The target is a bacterial mRNA interferase.

Target sequence: MSRGIPARGDILELSLDPTRGHEIRGTRPVLVLSADAFNKASGLLLVAPITQGGAAARETGFSVTLMGSGTRTQGVVLCDQTRTIDARARTFKRVEKAPASLVEEALDAVRSILE

Starting minibinder: MSRRERLRELVRRVKRFLRKRFGEELMGEDFEERVIELYEKYFGDSEEDLLENAFFVAQMLLEMRAAS

This is the structural model for those sequences.
Amino acid sequence: MSRGIPARGDILELSLDPTRGHEIRGTRPVLVLSADAFNKASGLLLVAPITQGGAAARETGFSVTLMGSGTRTQGVVLCDQTRTIDARARTFKRVEKAPASLVEEALDAVRSILE
Amino acid sequence: MSRRERLRELVRRVKRFLRKRFGEELMGEDFEERVIELYEKYFGDSEEDLLENAFFVAQMLLEMRAAS
């Protein structure tokens, strides 16, 4: 049972802290990229945000589209904007699990950023 | 080359990338060794996704340091 601890490939909805000067509210989907062993041992998740913003997101060389993957979640995974969240302290909702091929594309994008 | 040697080399690459985002002051002289210690704590001697997992640990460390 993985109800309490998100797994690699999970798409979550979580509230993002408001940014000063930016009046962004509500929830935003993220893709969990960190490995299950890390997530369980640390209580932390490394996630990449998913955005539906078109031009800016598509101008990075490190985004992965969800189009055509079969997910209900729409948008682009921003693999160069990963962040760590505290899964024990943060409120989130599990939405769905991304296909393995999409997760592999996202990890390849992360790898490319670091090469 | 041993897994630990490969890990250390990869951590140096990750350090160069993350220095641009977080700044040199947060790195400290202990950054590489601390990342290796954390990696081994959470992943043991695994070589699966070595670069990605080293990157995750390194970024986590810097985010924690920035928050303190």
């Amino acid at each position: 049972m993985s109800r309490g601890i998100p797994a690699r490939g999970d798409i979550l909805e979580l509230s993002l802290d408001p940014t000063r000067g930016h009046e962004i509210r509500g929830t935003r989907p993220v893709l969990v990229l960190s490995a299950d062993a890390f997530n369980k041992a640390s209580g932390l998740l490394l996630v990449a945000p998913i955005t539906q913003g078109g031009a800016a997101a598509r101008e990075t060389g490190f985004s992965v589209t969800l189009m055509g993957s079969g997910t209900r979640t729409q948008g682009v995974v921003l693999c160069d904007q990963t962040r760590t969240i505290d899964a024990r302290a943060r409120t989130f909702k599990r939405v769905e699990k991304a296909p393995a091929s999409l997760v592999e594309e996202a990890l390849d994008a992360v790898r490319s950023i670091l090469e | 080359m041993s897994r630990r040697e490969r890990l250390r080399e990869l951590v140096r690459r990750v350090k160069r990338f993350l220095r641009k985002r977080f700044g040199e002051e947060l790195m400290g002289e202990d950054f590489e060794e601390r990342v290796i210690e954390l990696y081994e704590k959470y992943f043991g001697d695994s070589e699966e996704d070595l670069l990605e997992n080293a990157f995750f640990v390194a970024q986590m460390l810097l985010e924690m340091r920035a928050a303190s």

All structures and binding effects described here are computed predictions, and none has been measured.

What does R21V/F56E do to the starting binder? It is predicted to weaken binding. The binder's Phe56 originally rests against the target's Leu33, Ser34 and Leu46, while its Arg21 only grazes target Thr82. The variant cannot be placed reliably. A charge beside those leucines is probably costly, though either substitution could be responsible.

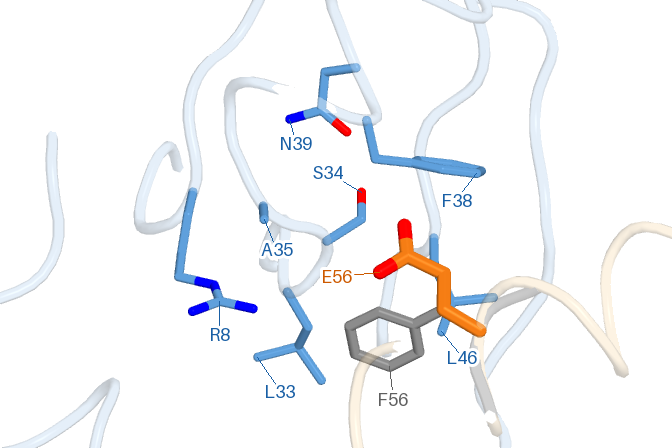
F56E is laid onto the starting pose near target Leu33, Ser34 and Leu46, with the old side chain gray, the new one orange and target residues blue. These views use one predicted model apiece and draw its polar contacts as dashes; a bond that most other predictions lack is treated as absent in the text.

How does N53Y fare? It ranks lower than the start. Binder Asn53 lies just within reach of the target's Arg8 and Ala35, and with tyrosine there the binding mode becomes uncertain. There may be too little room for a ring.

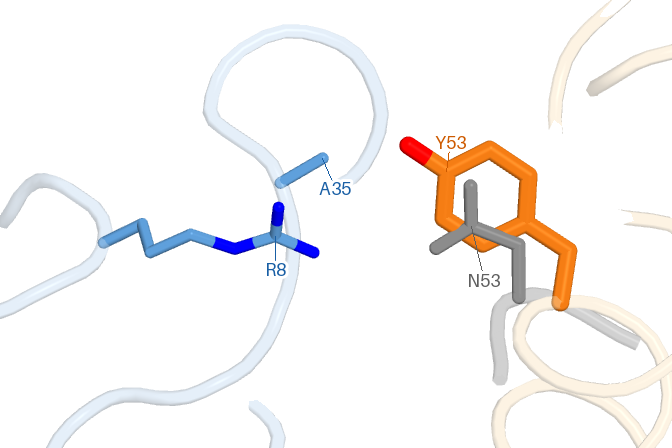
N53Y is shown beside target Arg8 and Ala35.

What happens with F43G? Predicted binding is weaker. Phe43, on the binder's second helix, leans on the target's Phe38, and the variant has no dependable docked position. Glycine removes that aromatic contact and may also loosen the helix.

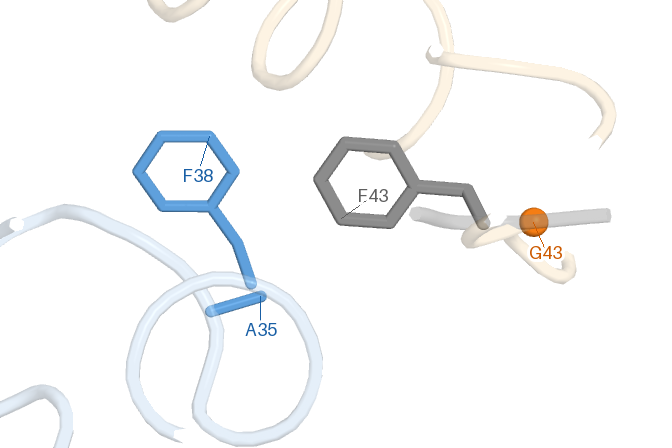
F43G is overlaid on the starting pose near target Ala35 and Phe38.

And F56W? The calculation disfavors it. Phenylalanine's fit against target Leu33, Ser34 and Leu46 gives way to an uncertain arrangement. Tryptophan is also hydrophobic, so its extra bulk is the likely problem.

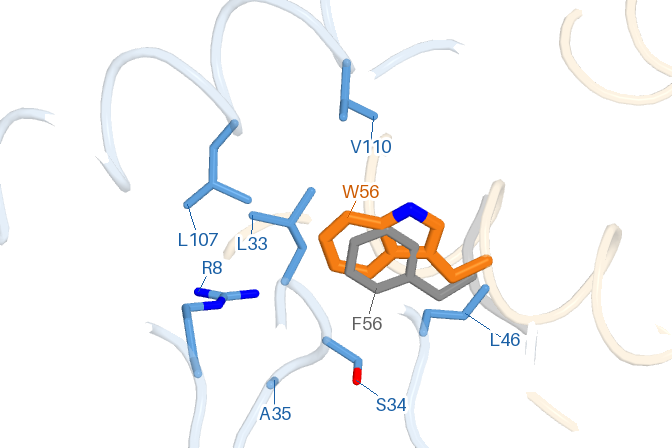
F56W appears with target residues including Leu33, Ser34 and Leu46.

What comes of F22Y/E52L? This pair is predicted to strengthen binding greatly, and it becomes the working design. Binder Glu52 forms a salt bridge with the target's Arg111, whereas leucine nestles against Leu107, Val110 and Arg111 on that target helix. Elsewhere, binder Gln59 gains a hydrogen bond to target Thr84, and binder Asp49 loses its salt bridge to target Arg8. Neither residue at binder position 22 touches the target consistently, so covering the nonpolar patch is a plausible explanation, although the two substitutions are not separated.

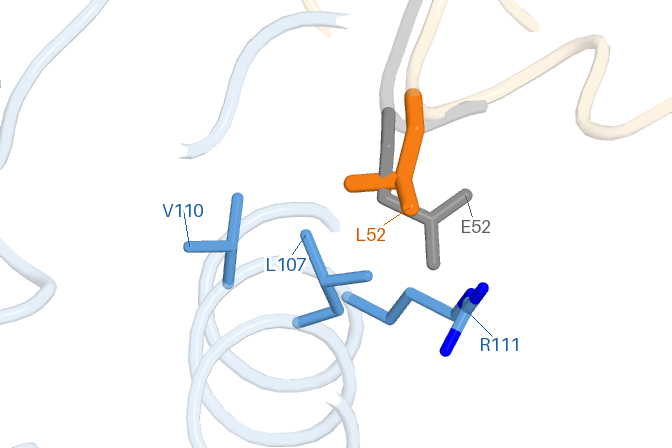
E52L is shown against target Leu107, Val110 and Arg111.

Does reversing a charge with E63K matter? Predicted binding is much weaker than for the working design. Both side chains lie against the target's Thr84, so the contacts do not explain the drop. A positive charge may be poorly tolerated here.

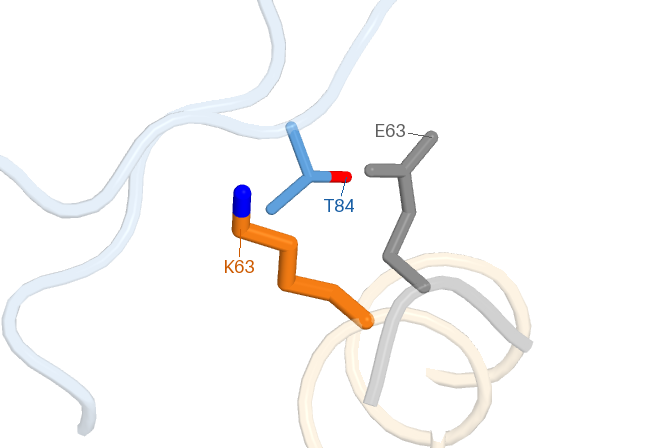
E63K is drawn next to target Thr84.

What about F17I/L52Q? By the model, this variant is far less likely to bind. In the working design, Phe17 covers the target's Ile113 and Leu114, and Leu52 meets the target's Leu107, Val110 and Arg111. With both replaced, no convincing complex emerges. Losing the ring, putting a polar amide on a greasy surface, or both could loosen the hold on this helix.

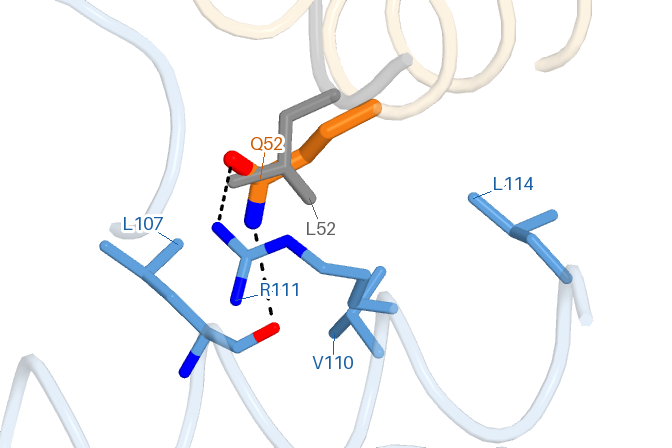
L52Q is shown near target Leu107, Val110, Arg111 and Leu114.

Where does E63W rank? It ranks higher and joins the working design. Glutamate rests only on the target's Thr84, while tryptophan also reaches its Leu44 and Asp86, suggesting that a broad ring makes better use of this surface. Binder Arg21 also settles against target Gln81 and binder Phe56 against target Phe38, though binder Gln59 gives up its hydrogen bond to Thr84.

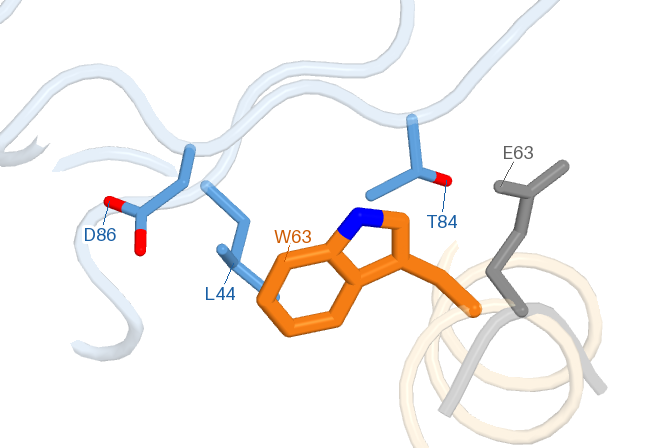
E63W appears alongside target Leu44, Thr84 and Asp86.

What is the effect of R13F? It is strongly disfavored by the calculation. Binder Arg13 only skims the target's Leu114 and Glu115, and phenylalanine actually makes fuller contact with Leu114. However, binder Phe55 loses target Leu46, and binder Arg21 trades its contacts with target Gln81 and Thr82 for a hydrogen bond to the backbone of target Asp80. The local gain may come at the expense of the wider fit.

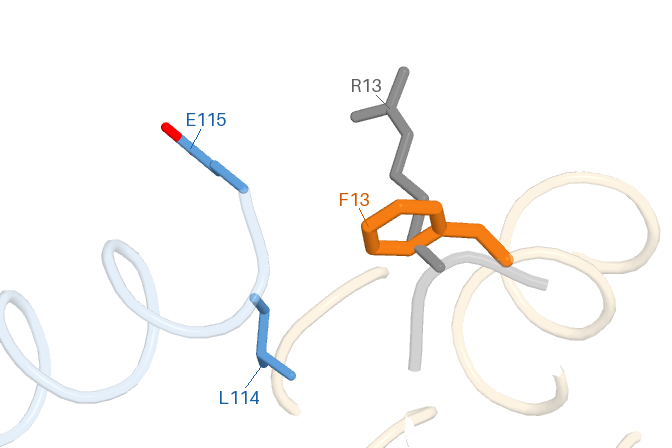
R13F is drawn beside target Leu114 and Glu115.

What if Y22F/W63E restores two starting residues? Binding is predicted to weaken. Binder Glu63 touches the target's Arg83 and Thr84 and hydrogen-bonds to the latter's backbone, but lacks tryptophan's reach to Leu44 and Asp86. Binder position 22 loses its faint touch on target Thr82, and binder Phe56 slips off target Ala35 and Phe38. This fits the earlier preference for tryptophan, though position 22 may contribute.

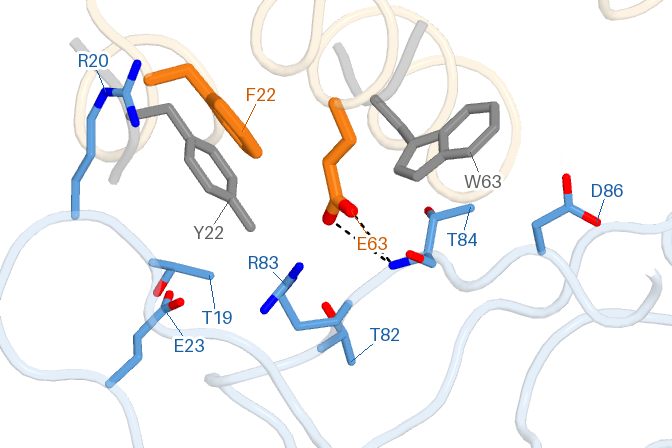
Y22F/W63E is shown with target residues including Thr82, Arg83, Thr84 and Asp86.

How does M60L compare? It ranks far lower. Leucine contacts the target's Phe38 and Leu44 just as methionine does, but the binder's nearby Phe56 loses target Ala35 and Phe38. Perhaps flexible, unbranched methionine fits a space that branched leucine cannot fill without disturbing its neighbors.

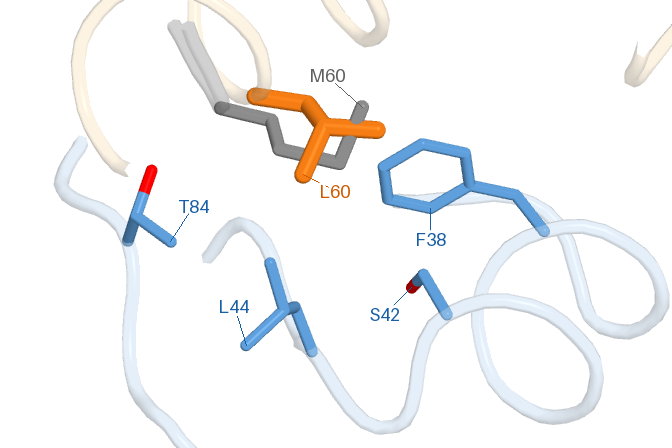
M60L sits among target Phe38, Ser42, Leu44 and Thr84.

What does F56V bring? Predicted binding is stronger, and the working design takes on the valine. It keeps contact with the target's Ser34, Phe38 and Leu46 while letting go of Leu33 and Ala35, and binder Leu52 parts from target Arg111. Since tryptophan ranks lower here in the starting design, a compact hydrophobic residue may let the helix seat more comfortably, even though it touches less.

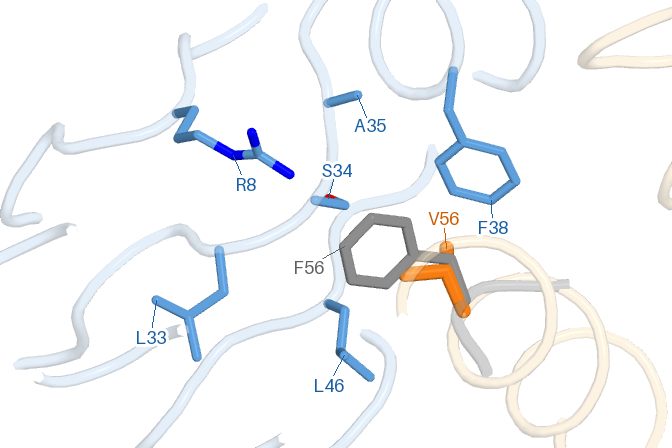
F56V is shown with target residues including Ser34, Phe38 and Leu46.

What follows from Q59S? The ranking hardly moves, so glutamine stays. Binder Gln59 lies against the target's Leu46 and hydrogen-bonds to the side chain and backbone of its Thr82, while serine just brushes target Leu46 and Thr84. Those bonds may add little over bonds to water, or a new contact between binder Arg13 and target Glu115 may compensate.

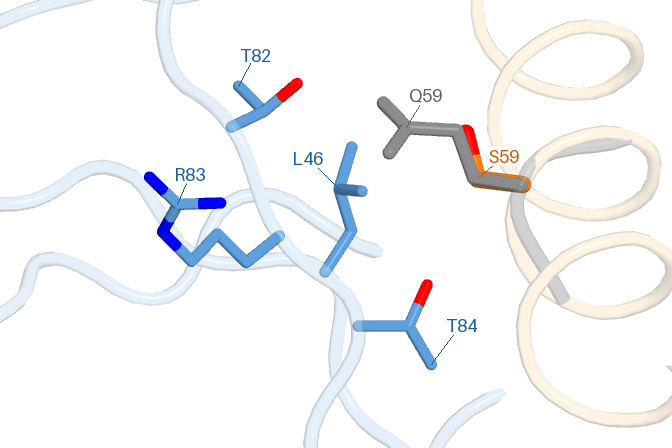
Q59S appears near target Leu46, Thr82, Arg83 and Thr84.

And what of F55L? Predicted binding is about the same, and the working design keeps Phe55. Leucine retains the target's Leu46 and Leu114 but misses Val110, and a few contacts shift elsewhere. An aromatic ring seems optional at this hydrophobic position.

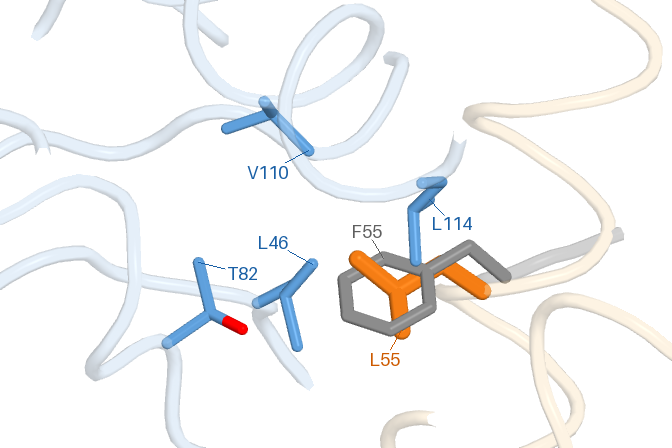
F55L is drawn with target Leu46, Thr82, Val110 and Leu114.

How does the design respond to R13P? It ranks about level, and arginine is retained. Binder Arg13 now donates a hydrogen bond to the backbone of target Leu114, a residue proline scarcely reaches. That bond appears dispensable, so the earlier R13F penalty probably reflects adding phenylalanine more than losing arginine.

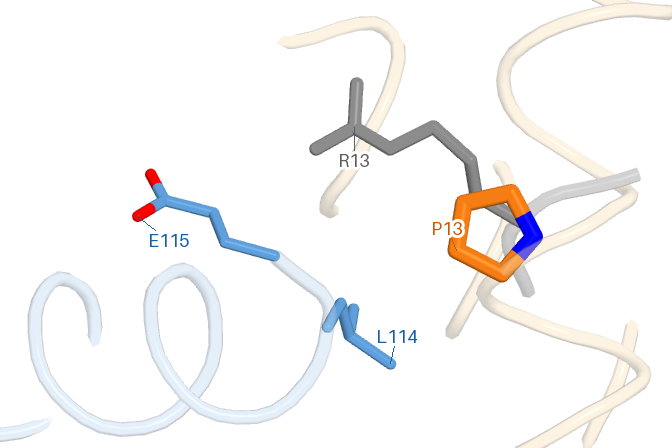
R13P is shown next to target Leu114 and Glu115.

What does L52D do? It is predicted to weaken binding sharply. Binder Leu52 covers the target's Leu107 and Val110, and with aspartate the binder finds no well-defined placement. This single substitution supports the idea that the patch prefers a hydrophobic side chain to a short, charged one.

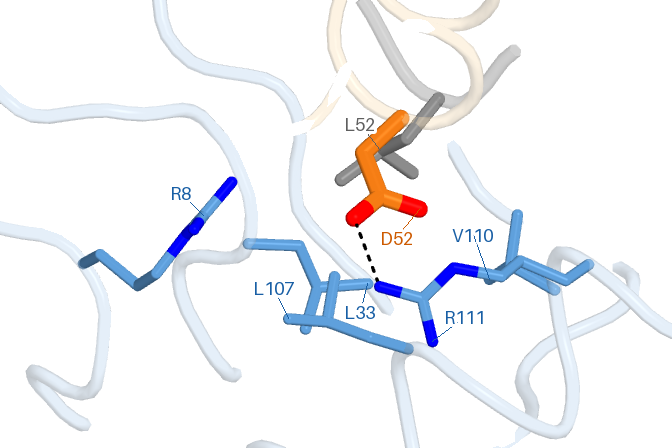
L52D appears with target residues including Leu107, Val110 and Arg111.

The best design overall carries F22Y/E52L/F56V/E63W. It ranks far higher than the start, and its interface is predicted with confidence.

Final sequence: MSRRERLRELVRRVKRFLRKRYGEELMGEDFEERVIELYEKYFGDSEEDLLLNAFVVAQMLLWMRAAS

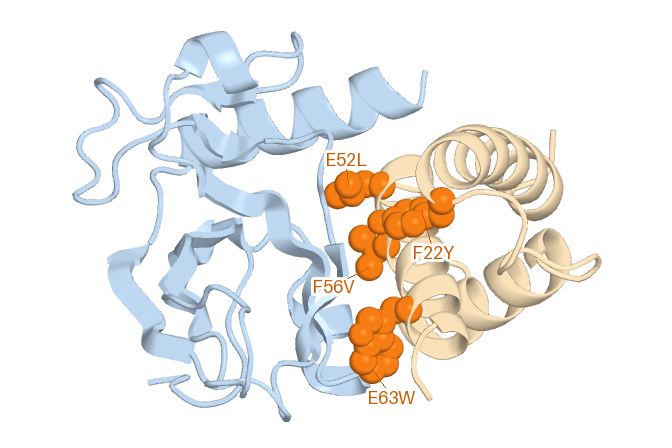
The final complex is shown with the target pale blue, the binder pale orange and the side chains of F22Y/E52L/F56V/E63W as orange spheres.

For this target, the predictions favor a mostly hydrophobic face with carefully sized side chains, centered on the binder's third helix. They favor leucine at 52 against target Leu107 and Val110, compact valine at 56 against target Phe38 and Leu46, flexible methionine at 60 against target Phe38 and Leu44, and broad tryptophan at 63 across target Leu44, Thr84 and Asp86. The binder's Phe43 is worth keeping against target Phe38, as its Phe17 may be against target Ile113 and Leu114. Binder position 55 accepts phenylalanine or leucine, and the hydrogen bonds from positions 13 and 59 seem to matter little.

In the binder, the predictions argue against aspartate at 52, lysine at 63, leucine at 60, glycine at 43, and added aromatic bulk at 13, 53 or 56.